# Editing a minibinder against A/G-specific adenine DNA glycosylase

The target, A/G-specific adenine DNA glycosylase: GSSGSSGPRKASRKPPREESSATCVLEQPGALGAQILLVQRPNSGLLAGLWEFPSVTWEPSEQLQRKALLQELQRWAGPLPATHLRHLGEVVHTFSHIKLTYQVYGLALEGQTPVTTVPPGARWLTQEEFHTAAVSTAMKKVFRVYQGQSGPSSG

The starting binder: QDYERLYQDLMSKLKDEDHRKELKRMYEEFMRMLRKSTDPGKRQQLPDRFIDALEMFRDEYLQ

Predicted complex (target, then binder):
């Protein structure tokens, strides 16, 4: 709001809204190298059509968080051969009126049979394709957190 | 007002026709939400939410 005194100082701004999510980089082997799953936001609301890693609302219970993420991953990819999600870190990204916090998980599938059933609005991308795709800075940070868990020894 | 300037700025910078269509769809959805909203508190928040959405769009498509 406006300052009543109209002094040299600006009025205090409202704090941004805060939204917390958990997101998972789901990786599998593919013919052209490892692939990661990206999904498109639902077709309603202001953010329809934007691409992100599979995400769910943040849950304070780790057990419930893992269950919700696995359900979301399976909604996109069907039954998964592995379910041991690794909690890898956190990404924070702020826009003018919202602060987004992502808890970053990873799941790497190492089987010989890749998951090929993908409904509309989901894509498996190689790392090269991801780097040329239109994805947000927050999702690039999420992927860097995922890649960083292969450790400083690899890089 | 702030959102209108940001929208026009983004529209002027986009080169891909599909991205321009998507931005226009976002604007039309924002206007529809304004017309349909019956809760004054939620309606008051819509311009801020639209600005955030425009910034997310810019971040995704105009890096």
């Amino acid at each position: 709001g406006s300052s009543g005194s109209s002094g040299p100082r600006k009025a205090s701004r409202k704090p941004p809204r805060e939204e917390s999510s958990a997101t998972c980089v789901l990786e599998q082997p593919g013919a052209l190298g490892a692939q990661i799953l990206l999904v498109q936001r639902p077709n309603s609301g202001l953010l329809a059509g934007l691409w992100e890693f599979p995400s769910v609302t943040w849950e304070p219970s780790e057990q419930l968080q893992r269950k919700a993420l696995l359900q979301e991953l399976q909604r996109w990819a069907g039954p998964l051969p592995a379910t041991h999600l690794r909690h890898l870190g956190e990404v924070v990204h702020t826009f003018s009126h919202i602060k987004l916090t992502y808890q970053v998980y990873g799941l790497a599938l190492e089987g010989q049979t890749p998951v090929t059933t993908v409904p509309p609005g989901a894509r498996w991308l190689t790392q090269e394709e991801f780097h040329t795709a239109a994805v947000s800075t927050a999702m690039k940070k999420v992927f860097r957190v995922y890649q960083g868990q292969s450790g400083p020894s690899s890089g | 007002q702030d959102y209108e300037r940001l929208y026009q700025d983004l529209m002027s910078k986009l080169k891909d026709e599909d991205h321009r269509k998507e931005l226009k769809r976002m604007y039309e959805e924002f206007m529809r939400m304004l017309r349909k909203s019956t809760d004054p508190g939620k309606r008051q928040q819509l311009p801020d939410r639209f600005i955030d959405a425009l910034e997310m769009f810019r971040d995704e498509y105009l890096q």

Every structure and binding outcome here is a computed prediction, not a measurement.

## E29L and E55K

The starting binder is our first parent sequence. Its E29 rests against target G45, while E55 touches target F95 and hydrogen-bonds to the side chain and backbone of S96. How would E29L with E55K change engagement with the target?

Prediction: It weakens engagement sharply.

The mutant cannot be placed reliably on the target. Replacing a hydrogen-bond acceptor with positively charged lysine may disrupt the S96 bonds, though either edit could be responsible.

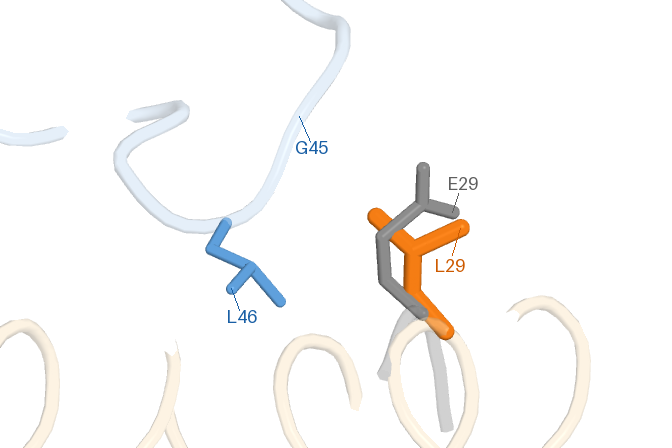
E29L near target G45 and L46, overlaid on the parent pose, with the old side chain gray, the new one orange and target residues blue. Here and below, any dashes link polar atoms that lie close in one sampled model; the text goes by what most predictions agree on, which may be fewer bonds.

## I51M and Q63E

Binder I51 lies against target H97, and the terminal Q63 grazes target K140. What binding outcome should we expect from I51M with Q63E?

Prediction: Likely much worse than the parent sequence.

Both new residues keep the old contacts, while binder R49 stops touching target R17. So small a change does not explain the drop.

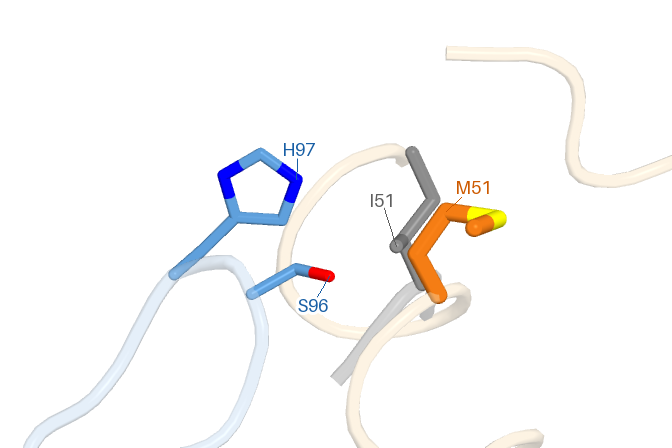
I51M beside target S96 and H97.

## F30A and E55G

Binder F30 only brushes target L46, while E55 bonds to target S96. Is F30A with E55G favorable for binding?

Prediction: No, it is strongly unfavorable.

No dependable binding pose emerges. Glycine removes the carboxylate facing S96 and tends to loosen helices, while alanine may leave a gap in the binder's own packing.

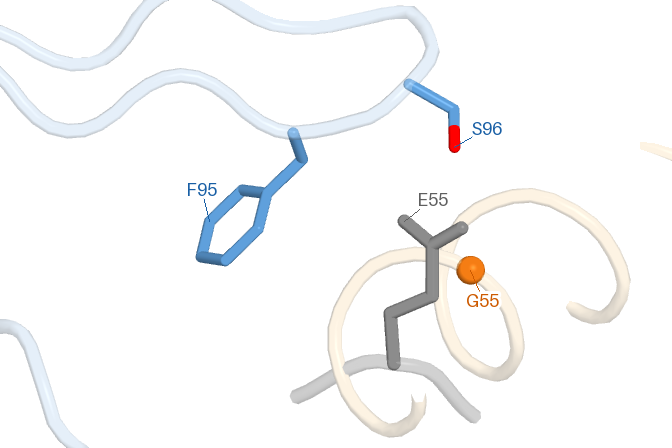
E55G beside target F95 and S96.

## A53F and E60K

Binder A53 sits against target L46. E60 touches target L50, A134 and V135 and hydrogen-bonds to the W51 backbone. Is the A53F, E60K mutant worth making for tighter binding?

Prediction: No, it probably binds far worse.

Its position on the target is uncertain. Phenylalanine may be too bulky for alanine's space, or lysine may suit this largely nonpolar patch poorly.

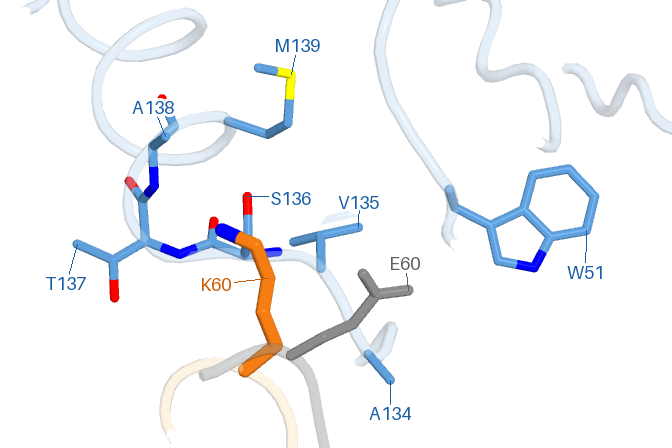
E60K overlaid on the parent pose, with target W51 and A134 through M139.

## R49H and E55K

Binder R49 touches target R17, putting two positive charges close together, and E55 bonds to target S96. What would R49H with E55K do to engagement?

Prediction: It weakens engagement greatly.

The model finds no convincing complex. Any relief from charge repulsion may be outweighed by the loss of E55, but the two effects cannot be separated here.

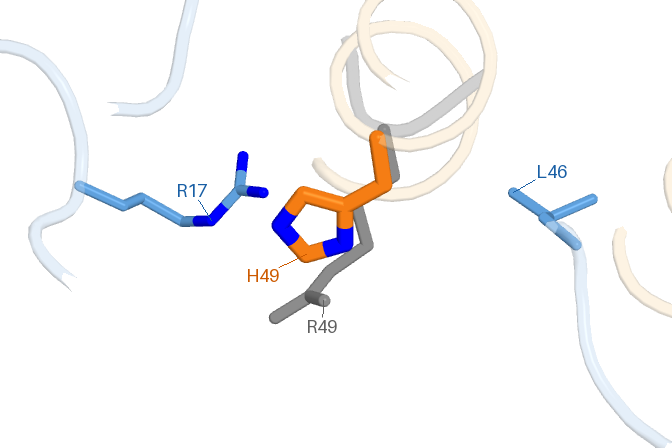
R49H overlaid on the parent pose, near target R17 and L46.

## D59S and Q63R

Binder D59 touches target S136 and hydrogen-bonds to the side chain and backbone of T137. Q63 makes slight contact with target K140. How should D59S with Q63R compare with the parent sequence?

Prediction: Binding is likely to be severely impaired.

There is no trustworthy pose to inspect. Serine may be too short to reach T137, and arginine could be repelled by K140.

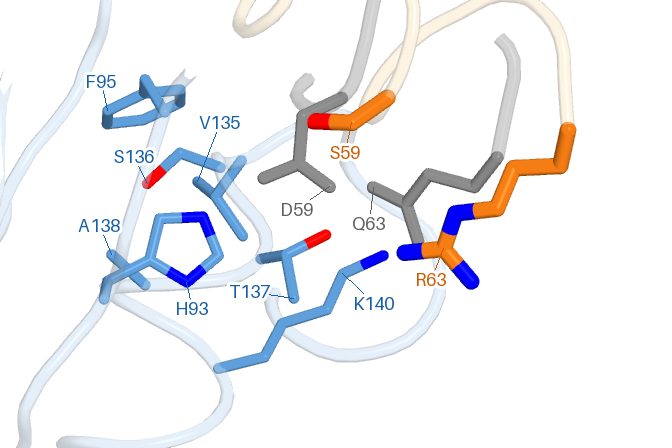
D59S and Q63R near target V135, S136, T137 and K140.

## E22H and M26H

On the binder's second helix, E22 skims target A48 and G49, and M26 skims target L46. Would E22H with M26H be a favorable change?

Prediction: Yes, it is favorable.

The binder shifts on the target. H22 hydrogen-bonds to the backbone of target G45 and L46, H26 bonds to that of G45, and both lie against L46. Binder L23 also reaches L46, while M33 and A53 leave it. Binder D52 loses its salt bridge to target R17 but gains backbone bonds to S96 and I98.

Histidine can both donate a hydrogen bond and offer a flat ring for packing, which plausibly suits this exposed loop. Neither edit can take the credit alone, and the pair becomes the new parent sequence.

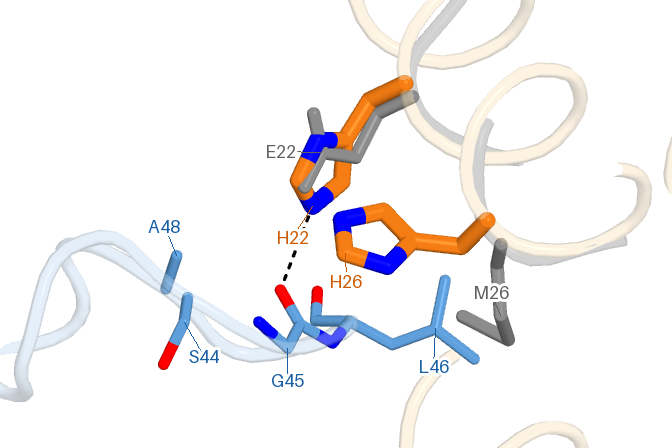
E22H and M26H near target S44, G45, L46 and A48, with the old binder overlaid on the new pose.

## L23F and M56L

Binder L23 now meets target L46, and M56 nestles against target L47 and F95. If tighter binding is the goal, does L23F with M56L merit synthesis?

Prediction: No, it probably binds much more weakly.

The mutant has no well-defined pose. Both positions stay hydrophobic, so shape is the likelier problem: a bulkier ring at 23, a branched side chain at 56, or both.

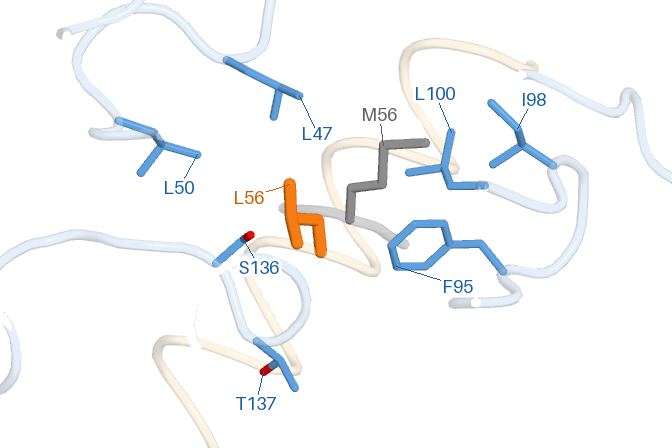
M56L among target L47, L50, F95, I98 and L100.

## E55Y and Y61N

Binder E55 still bonds to target S96, while Y61 lightly contacts target L46, A48 and L50. How would E55Y with Y61N affect engagement?

Prediction: It weakens engagement substantially.

The model cannot settle on a placement. Tyrosine may be unable to reproduce glutamate's bonds to S96, and asparagine offers the target's leucines little nonpolar surface.

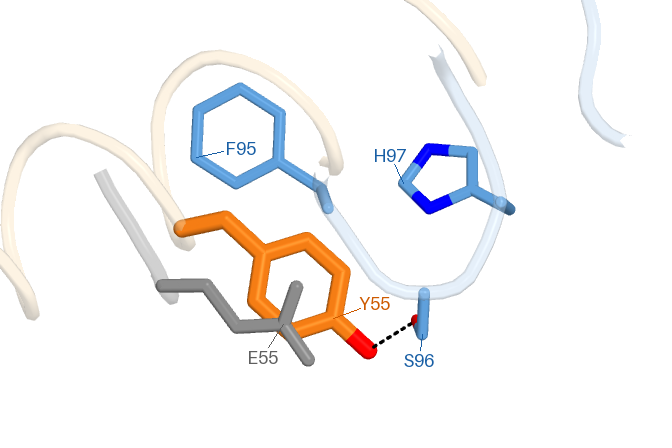
E55Y beside target F95, S96 and H97.

## L54G

Binder L54 has only a glancing contact with target L46. What is the expected outcome of L54G?

Prediction: Binding is likely far poorer than for the parent sequence.

No reliable pose remains, which is a large effect for so light a contact. Leucine may support the binder's own fold, and glycine removes that bulk while making the third helix more flexible.

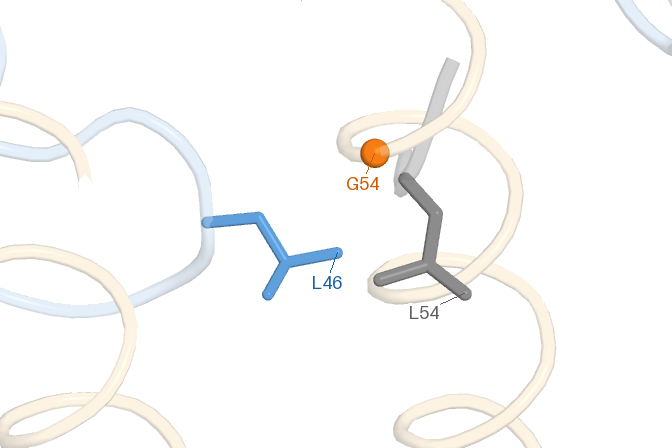
L54G near target L46.

## L54D

The same binder leucine, at the edge of target L46, now becomes aspartate. Is L54D good for binding?

Prediction: No, it is unfavorable, though less so than glycine.

D54 makes no lasting target contact, and binder H22 trades its hold on target G45 and L46 for N43 and A48. Together, the two substitutions suggest that a hydrophobic, helix-friendly residue at 54 helps keep the binding face aligned.

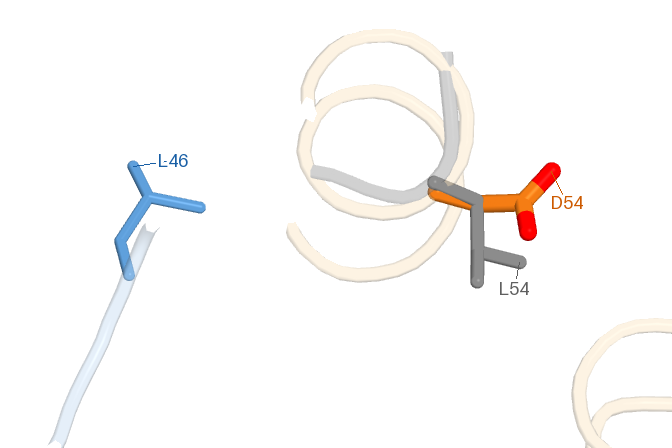
L54D near target L46.

## M56V

Binder M56 lies against target L47 and F95. Is M56V worth synthesizing for a tighter binder?

Prediction: No, it probably binds far worse.

V56 touches the same residues, but binder E60 moves toward target A134 and V135 and loses its hydrogen bonds to T137. Methionine's long, flexible chain may fill this hydrophobic site better than a shorter, branched one, which would also fit the earlier mutant containing M56L.

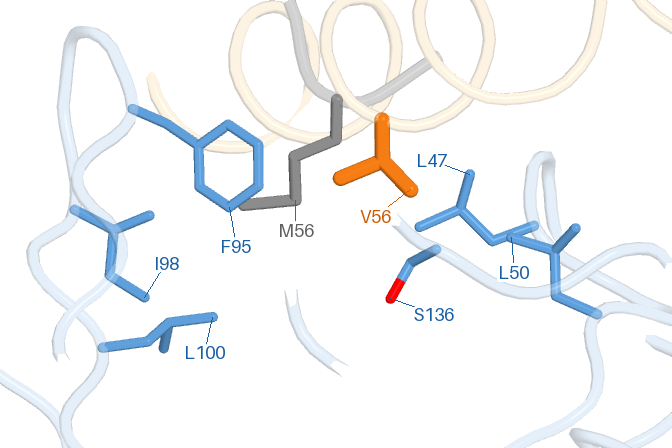
M56V among target L47, L50, F95, I98 and L100.

## R49S

Binder R49 remains close to the like-charged target R17. How would R49S alter engagement?

Prediction: It leaves engagement about the same.

S49 has no persistent target contact, and the backbone of binder D48 gains a hydrogen bond to target H97. The repulsion seems to cost little, which also points toward E55K in the earlier R49H mutant. The parent sequence keeps R49.

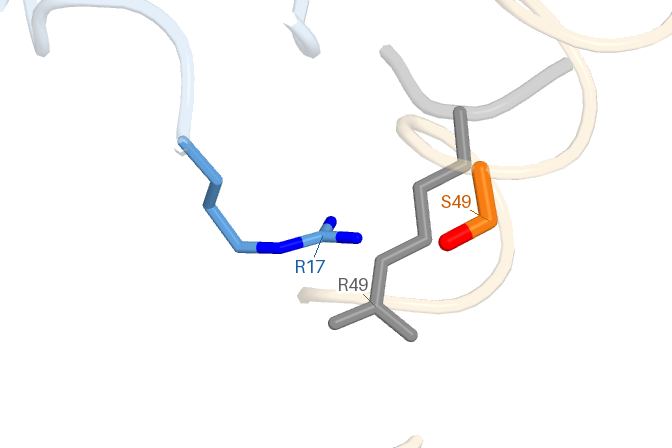
R49S near target R17.

## E60V

In the parent sequence, E60 touches target L50, S136 and T137 and hydrogen-bonds to T137. Where should E60V stand against it?

Prediction: Binding is likely improved.

V60 gives up the hydrogen bonds and sits against target L50, A134 and S136. Nearby, binder A53 gains contact with target L47, M56 with L50, and D59 with T137. A compact nonpolar side chain probably fits this patch better than a long charged one, consistent with the earlier mutant containing E60K. E60V joins the two histidines in the parent sequence.

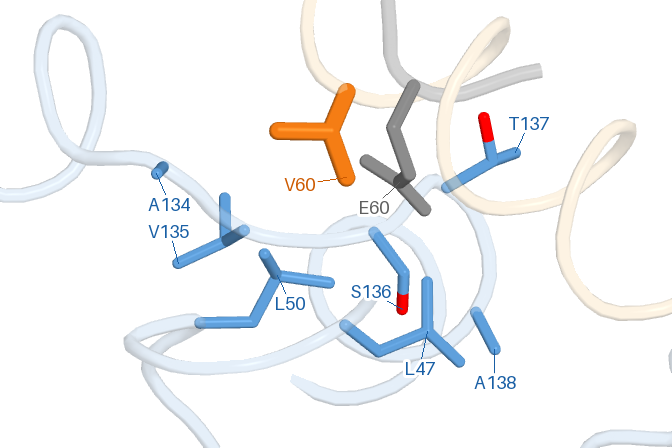
E60V among target L47, L50 and A134 through A138.

## D48N and E55K

Binder D48 forms a salt bridge with target K14 and a hydrogen bond with H97. E55 touches target F95 and bonds to both parts of S96, backbone and side chain. Does D48N with E55K favor binding?

Prediction: No, it is highly unfavorable.

N48 still touches H97 but loses the salt bridge and the hydrogen bond. K55 keeps F95 and the S96 side-chain bond but loses the backbone bond. Both carboxylates may matter, although their contributions are not separated.

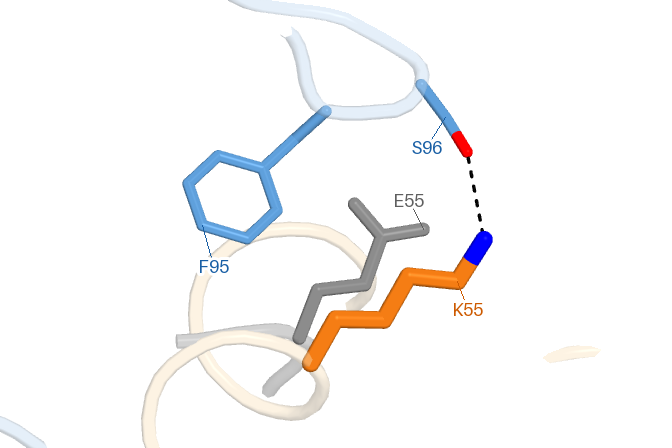
E55K beside target F95 and S96.

## E55K and Y61F

Binder Y61 now rests against target L50 and A134, and E55 holds target S96. Is E55K with Y61F worth making to tighten binding?

Prediction: No, it probably binds much worse.

The complex cannot be modeled with confidence. Y61F removes only a hydroxyl, so suspicion falls on E55K, which fares badly in every pairing but is never tested alone.

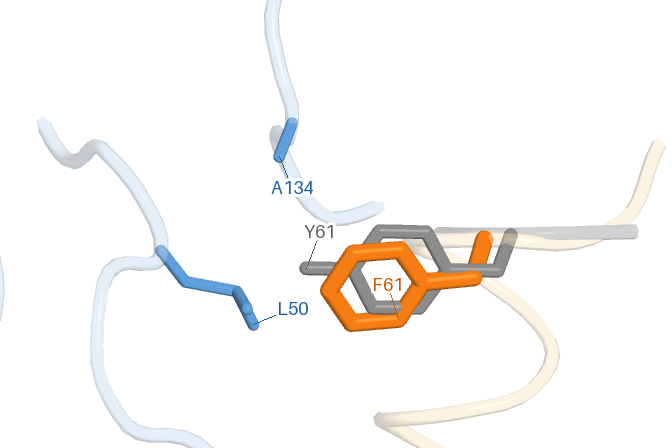
Y61F overlaid on the parent pose, near target L50 and A134.

## The final design

The best design carries E22H, M26H and E60V. It is predicted to bind far better than the starting binder, with a confidently modeled interface.

Its sequence: QDYERLYQDLMSKLKDEDHRKHLKRHYEEFMRMLRKSTDPGKRQQLPDRFIDALEMFRDVYLQ

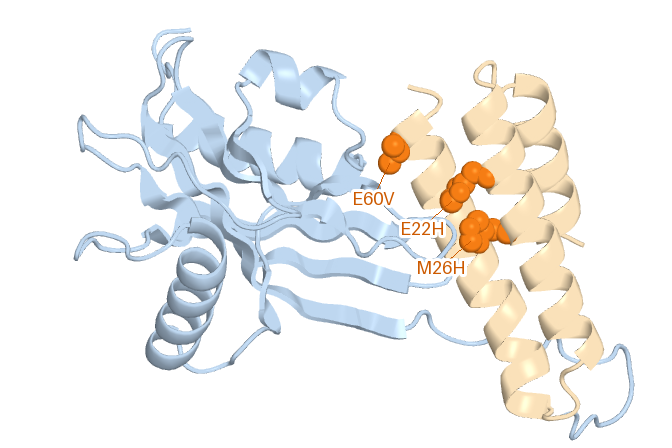
The final complex, with the target pale blue, the binder pale orange and the side chains that differ from the start shown as orange spheres.

## What this target wants

The predictions favor a binder that surrounds target L46. Histidines at binder positions 22 and 26 supply ring packing, with H22 bonding to the loop's backbone, while L23, F50, L54 and F57 add hydrophobic contact. Against the neighboring patch of target L47, L50, F95 and A134, they favor flexible methionine at 56 and compact valine at 60, flanked by A53 and Y61.

The polar side of the modeled interface relies on acidic binder residues. D48 pairs with target K14 and H97. D52 bonds to the backbone from S96 to I98 and, in the final design, again bridges to R17. E55 holds S96, and D59 lies against T137. These are best kept, although the evidence for 48, 55 and 59 comes from paired edits and 52 is never varied.

Position 49 appears to tolerate serine. The predictions argue against glycine or aspartate at 54, valine at 56 and, less directly, replacing the glutamate at 55.